Side-chain changes in a minibinder against a PD-(D/E)XK nuclease superfamily protein

The target, a PD-(D/E)XK nuclease superfamily protein from unclassified Candidatus Kentron: MLDEIVKHPDLFGLLRHACEEHDVCVTVCDELMENGDLRQDLIAILKIDAYFKTPKFSKPPKSIDCLIIIKTGERKFGLTLVELKNVSDARSLRPREIEPKFDTTIDDFLSGEFKSIFMNPGVTISYLHLWLIANPYKWSPERYRKKLKDTVLGMYLSKKPKFSFRNKVAGIKPMHPDDQDNVVCLPGITESQR

The starting design, an 82-residue minibinder: SGEPFTSEDMRRFARILRRLGVDEGNAYGAELVRLLDAGDERLWPRVRDVAATVLRRVPLTPEQEDSVEVVKLIAEEEAARQ

Folding the sequences together gives this model.
């Protein structure tokens, strides 16, 4: 998967060194870094909104900010779809504005234009994660984690129909920008090795 | 999953909106909270319509507005199941 992305004329220009927007970013762990740069054999970060803003699209559809791809094993890859929200846009955390961004990325990018790469039958998807990195309530990371489940938005996201790609299902996980879980790393094995 | 929101979820929404003060000093906000607190799933169409009125006519804080907007979205989806 990573080798195909680096060689692809339409994907090579989307490669980034970080998933960031103004003062909001995703942390990359040290194991995925080498000499201050991403380990190209283990991780790729694609700027997805840059693809949909090309002249190919007269009316660019809304999409997520970043796709993070991590090699989890031999022909095994984890996908993290990331939407970053500027803290000044608290009113823009509406599901009707956010959910289509993930739908566009799954349907038009992963399962659409680049399905030969992401739906290659020789490749296994280890996980699918959908992250919304925002602090709409100006809370501390601890307060955000404790209080979000007692919000209408938090209740909605916990019951909202799951997104799917191939055999993986995921919901949107809202996180504070400074949340300890706002880190991409080599996978810990989260269950009894399946 | 598309799991429906229950009567208990409706009452939890009422408690959240009341804690945020959506029912204070405004008849439309008070009606929205009252409808949700009743916990009657048949009321989702009315919840949708009153939530829309609150968003149009009541000056809300950002947190109140976000919460009422999501309640309206839920009510639209649940009403469509009926």
């Amino acid at each position: 998967m990573l080798d195909e992305i680096v060689k692809h004329p339409d994907l090579f220009g989307l490669l980034r060194h970080a998933c960031e927007e103004h003062d909001v970013c995703v942390t990359v762990c040290d194991e995925l870094m080498e000499n201050g740069d991403l380990r190209q054999d283990l991780i790729a970060i694609l700027k997805i909104d840059a693809y949909f803003k090309t002249p190919k699209f007269s009316k660019p559809p809304k999409s997520i900010d970043c796709l993070i791809i991590i090699k989890t094993g031999e022909r095994k890859f984890g996908l993290t779809l990331v939407e970053l929200k500027n803290v000044s846009d608290a009113r823009s955390l509406r599901p009707r504005e956010i959910e289509p961004k993930f739908d566009t990325t799954i349907d038009d990018f992963l399962s659409g234009e680049f399905k030969s790469i992401f739906m290659n039958p020789g490749v296994t998807i280890s996980y699918l994660h959908l992250w919304l990195i925002a602090n709409p309530y100006k809370w501390s990371p601890e307060r955000y984690r404790k209080k979000l489940k007692d919000t209408v938005l938090g209740m909605y996201l916990s019951k909202k129909p799951k997104f799917s790609f191939r055999n993986k299902v995921a919901g949107i996980k809202p996180m504070h920008p400074d949340d300890q879980d706002n880190v991409v790393c080599l996978p810990g094995i989260t269950e009894s090795q399946r | 999953s598309g799991e429906p929101f229950t009567s208990e979820d409706m009452r939890r929404f009422a408690r959240i909106l009341r804690r945020l003060g959506v029912d204070e000093g405004n008849a439309y906000g008070a009606e929205l909270v009252r409808l949700l607190d009743a916990g009657d799933e048949r009321l989702w169409p009315r919840v949708r319509d009153v939530a829309a009125t609150v968003l149009r006519r009541v000056p809300l804080t950002p947190e109140q507005e976000d919460s009422v907007e999501v309640v309206k979205l839920i009510a639209e989806e649940e009403a469509a199941r009926q």

The site centres on a hydrophobic patch formed by the target's helical residues P95, V152, L153, M155 and Y156. Around it lie Y137 and the charged R91, R94, R96, D150 and K159. The binder meets this surface with helices 1 and 4 and its N-terminal loop. Below, residues numbered up to 82 are the binder's, and all higher numbers are the target's.

No experiments stand behind these structures and outcomes; all are computed predictions. Each trial alters the working design, meaning the best one so far.

1. R19->Y replaces a helix 1 arginine that hydrogen-bonds to the backbone of target D150. The predicted verdict is that the change is inconsequential. Y19 finds no steady partner, and the backbone hydrogen bond from binder P4 to target K159 also disappears, which suggests that neither bond contributes much here. R19 stays.

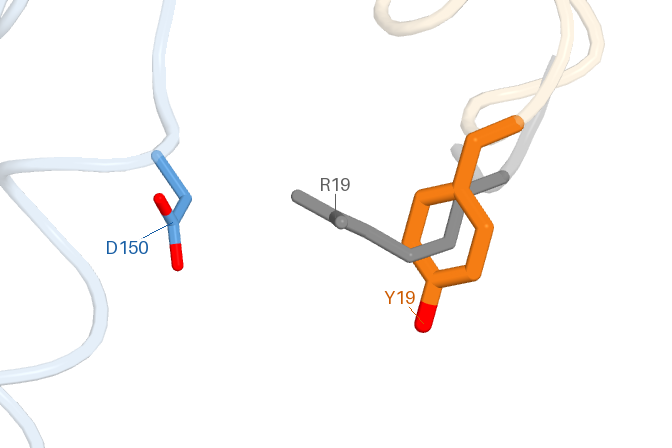
R19->Y beside target D150, with the old side chain in gray, the new one in orange and the target in blue. In every panel, a dashed line is a polar contact in that particular model; the text counts only contacts that most of the models share.

2. V70->I enlarges a helix 4 valine that rests against target P95, V152, L153 and Y156. For this change, predicted binding is higher. I70 touches the same residues, so its extra carbon probably fills the hydrophobic space among them more snugly. I70 enters the working design.

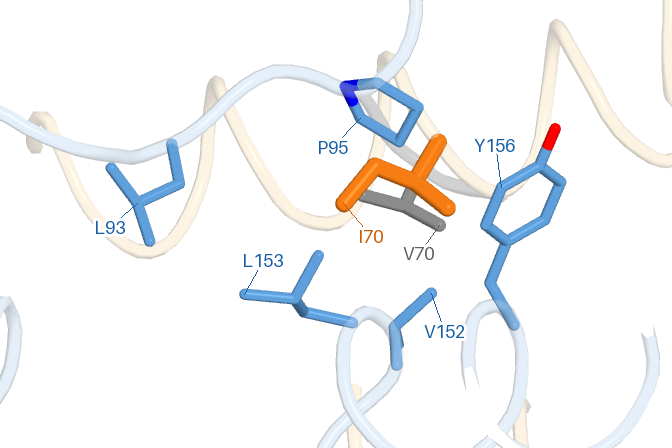
V70->I among target L93, P95, V152, L153 and Y156.

3. R12->H alters a helix 1 arginine that, in the working design, forms a salt bridge with target D150, hydrogen-bonds to the K149 backbone and lies against M155. The model says the interface is about as strong as before. H12 keeps the M155 contact and hydrogen-bonds to D150, which may offset the lost interactions. The change is not adopted here.

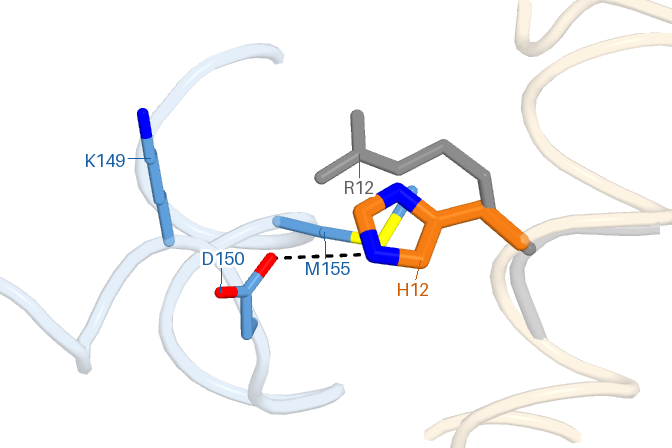
R12->H with target K149, D150 and M155.

4. F13->W puts a larger ring in helix 1, where phenylalanine contacts target V152 and M155. The change is worth a look, because it severely impairs predicted binding. W13 touches the same residues, so the contacts do not explain the loss; the indole may simply be too bulky to sit comfortably. F13 stays.

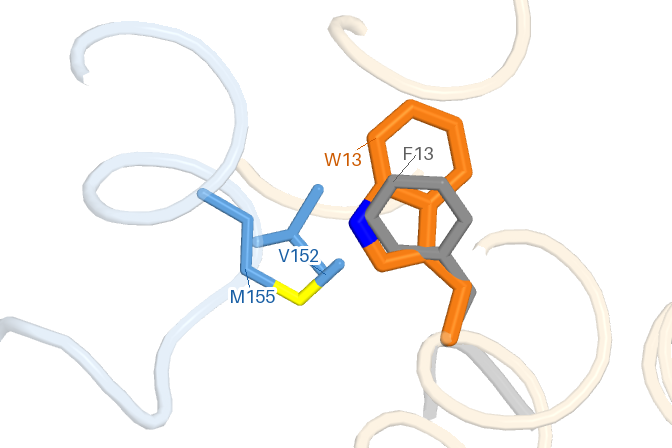
F13->W against target V152 and M155.

5. R12->H and F13->M together replace the arginine that reaches target K149, D150 and M155 and the ring that covers V152 and M155. By the model's reckoning, the variant binds about as well as the working design. H12 behaves as in trial 3, M13 touches only M155, and binder F5 now meets M155 too. A flexible hydrophobic chain seems an adequate substitute for the ring. Neither change is kept.

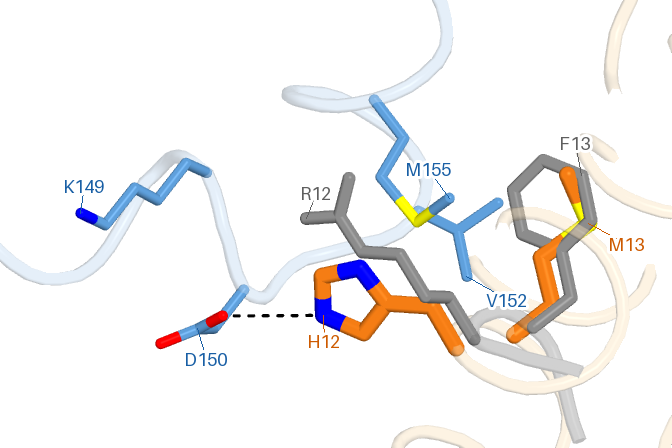
R12->H and F13->M with target K149, D150, V152 and M155.

6. I70->D and L73->E place acids in helix 4, where I70 contacts target P95, V152, L153 and Y156, and L73 contacts P95, R96 and Y156. The computed verdict is strongly detrimental. D70 retains only V152, and E73 only R96. Binder E77 gains a hydrogen bond to Y156, but S67 leaves V152 and E65 loses a salt bridge with R94. The likely cost is pressing carboxylates against a nonpolar surface, although the share of each change is unknown. Both are discarded.

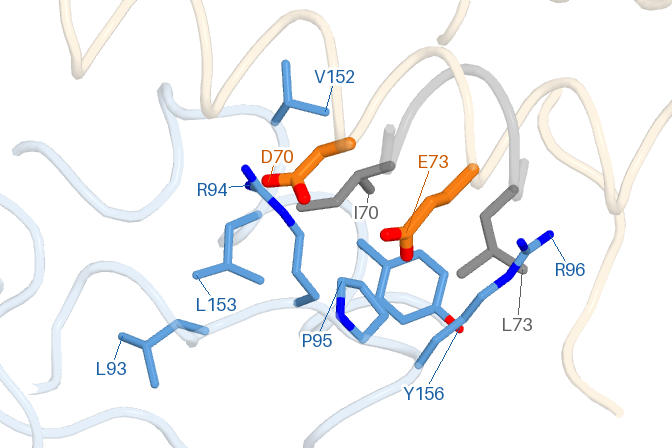
I70->D and L73->E facing target P95, R96, V152, L153 and Y156.

7. F5->V shrinks a loop residue lying against target Y156, K159 and K160, while V71->E adds charge where helix 4 touches V152. For this pair, predicted binding is far lower. The model cannot place the variant reliably, so its contacts are unknown. Loss of the ring, a charge beside V152, or both could be responsible. The working design is unchanged.

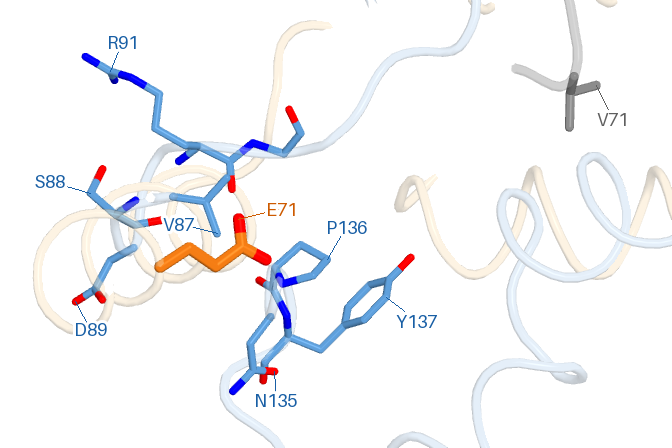
V71->E, with the variant laid onto the earlier design's pose and target D89, R91, S92, P136 and Y137 among the residues drawn.

8. F13->H changes the ring on target V152 and M155, and E69->L removes a helix 4 salt bridge with R94. The model says the pair greatly weakens the interface. H13 touches only M155, L69 merely grazes R94, and binder E65 also loses its bridge to R94. Since M13 gives up V152 without penalty in trial 5, histidine's polarity or the lost charge pairing is the likelier cause. Neither change is kept.

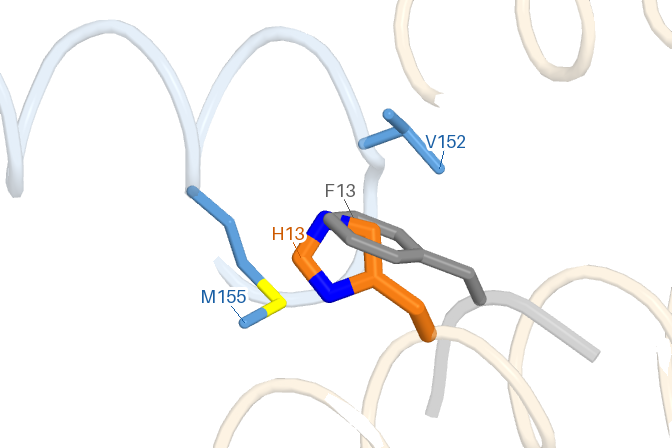
F13->H beside target V152 and M155.

9. F5->L replaces the ring that meets target Y156, K159 and K160, and E69->V replaces the glutamate paired with R94. The pair merits attention because it sharply impairs predicted binding. No dependable arrangement of the complex emerges. The result echoes trials 7 and 8, hinting that an aromatic residue at 5, an acid at 69 or both matter, but neither change is tested alone. F5 and E69 stay.

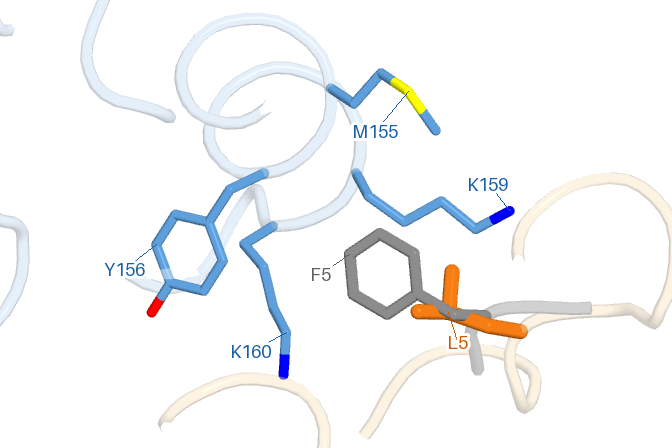
F5->L, with the variant laid onto the earlier design's pose, near target M155, Y156, K159 and K160.

10. R12->H is combined with D66->Q in helix 4. R12 contacts target K149, D150 and M155, and D66 forms a salt bridge with R94. By the model's reckoning, this variant is a stronger binder than the working design. H12 again meets D150 and M155. Q66 gives up the bridge, hydrogen-bonds to Y137 and the backbones of A90 and L93, and nestles against A90 and Y137. Nearby, binder P62 gains contact with D89 and R91, and E65 with R91. Because R12->H alone is neutral in trial 3, the gain probably comes from glutamine, whose longer side chain can both donate and accept hydrogen bonds. Both changes enter the working design.

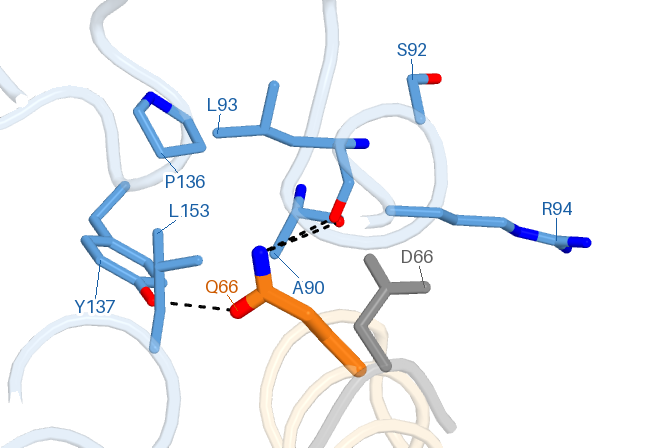
D66->Q among target A90, L93, R94 and Y137.

11. H12->W replaces the histidine on target D150 and M155, and Q66->A truncates the glutamine bonded to A90, L93 and Y137. The predicted effect is heavily detrimental. W12 keeps only M155 and A66 only A90, while binder P4 loses its bond to K159 and P62 leaves D89. Removal of the glutamine's hydrogen bonds is a plausible cause, though the bulky tryptophan may contribute. H12 and Q66 stay.

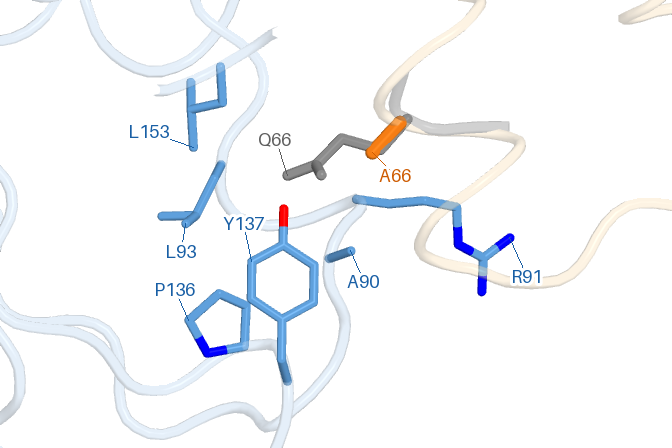
Q66->A with target A90, R91, L93 and Y137.

12. P62->L and E63->R alter helix 4, where the proline touches target D89 and R91 and the glutamate lies against Y137. For this pair, predicted binding holds steady. L62 keeps R91 and R63 keeps Y137; elsewhere, binder L73 regains a contact with P95 and R81 approaches the like-charged K160. The Y137 contact survives charge reversal, so it may rely on the side chain's hydrocarbon stem. Neither change is adopted.

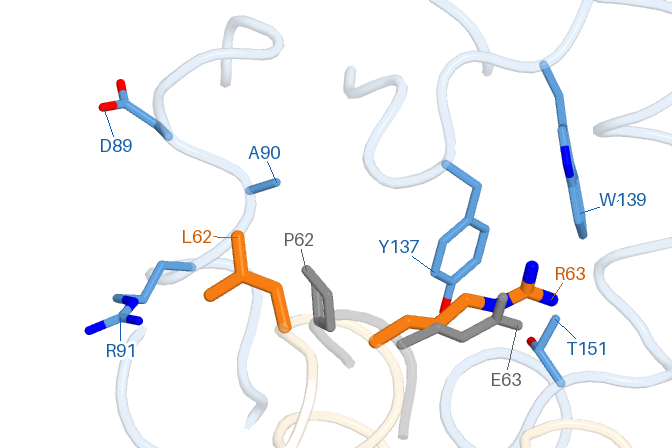
P62->L and E63->R near target D89, R91 and Y137.

13. F5->Y adds a hydroxyl to the loop ring, which now contacts target Y156 and K159. The model says this leaves the strength of the interface essentially intact. Y5 keeps K159 but not Y156, suggesting that an aromatic ring here can serve without that particular contact. F5 stays.

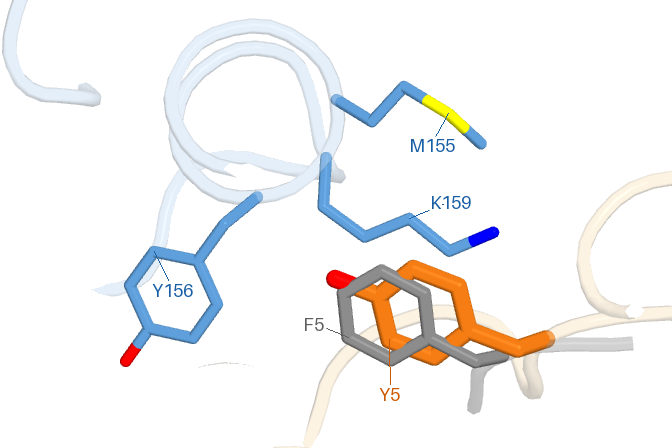
F5->Y beside target M155, Y156 and K159.

14. L73->F enlarges a leucine that touches only target Y156 in the working design. The change is of interest because it scarcely moves predicted binding. F73 reaches R96 as well as Y156, apparently finding room but little reward at the edge of the patch. L73 stays.

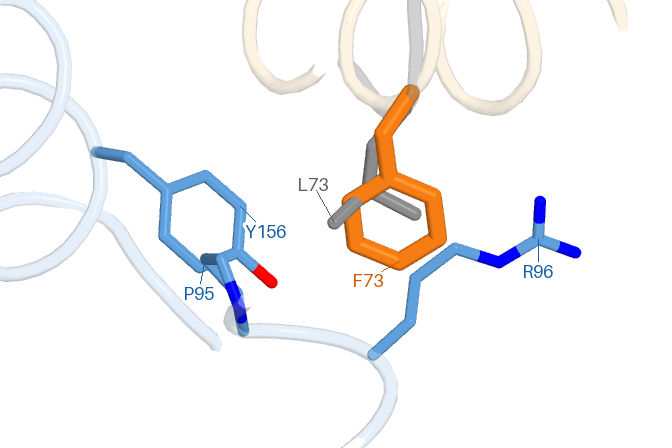
L73->F with target P95, R96 and Y156.

15. P4->E replaces the loop proline whose backbone bonds to target K159, and L73->I reshapes the leucine on Y156. By the model's reckoning, the variant is about as good a binder as the working design. E4 preserves the bond, as a main-chain interaction allows, and binder E3 now touches K159. I73 meets R96 and Y156, consistent with a position that accepts various hydrophobic shapes. Neither change is kept.

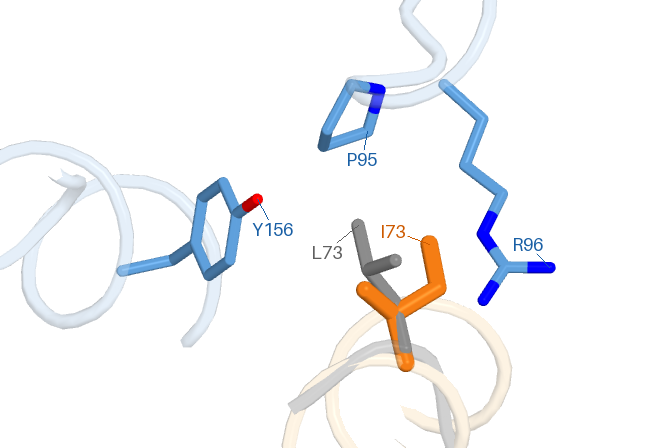
L73->I with target P95, R96 and Y156.

The best design overall comes from trial 10. It carries R12->H, D66->Q and V70->I, has a confidently modelled interface, and is predicted to bind far better than the starting design.

Its sequence: SGEPFTSEDMRHFARILRRLGVDEGNAYGAELVRLLDAGDERLWPRVRDVAATVLRRVPLTPEQEQSVEIVKLIAEEEAARQ

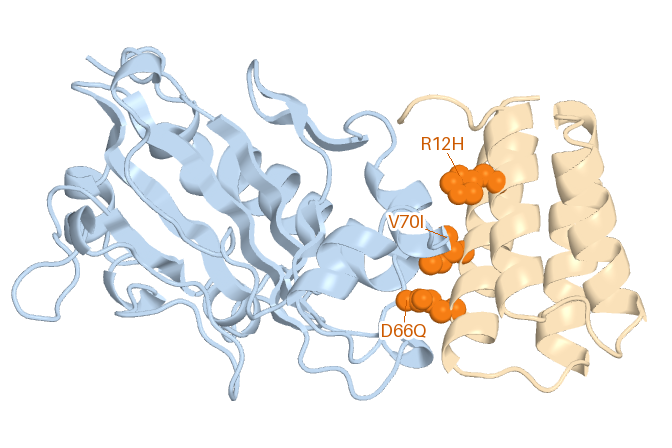
The final complex, with the target in pale blue, the binder in pale orange and the side chains changed by R12->H, D66->Q and V70->I as orange spheres.

Against this target, the predictions favor a closely fitted hydrophobic centre with polar partners around it. The clearest preferences are isoleucine at binder position 70, against target P95, V152, L153 and Y156, and glutamine at 66, bonding to Y137 and the backbones of A90 and L93. Position 13 suits phenylalanine or methionine against M155. An aromatic ring at 5, valine at 71 and a glutamate at 69 facing R94 seem worth retaining, although the losses there come only from paired changes.

The predictions allow more latitude at 4, 19, 62 and 63, and accept arginine or histidine at 12 and leucine, isoleucine or phenylalanine at 73. They disfavor tryptophan at 13, along with combinations that put acidic or polar groups on the hydrophobic patch or strip the hydrogen-bonding side chains from 12 and 66.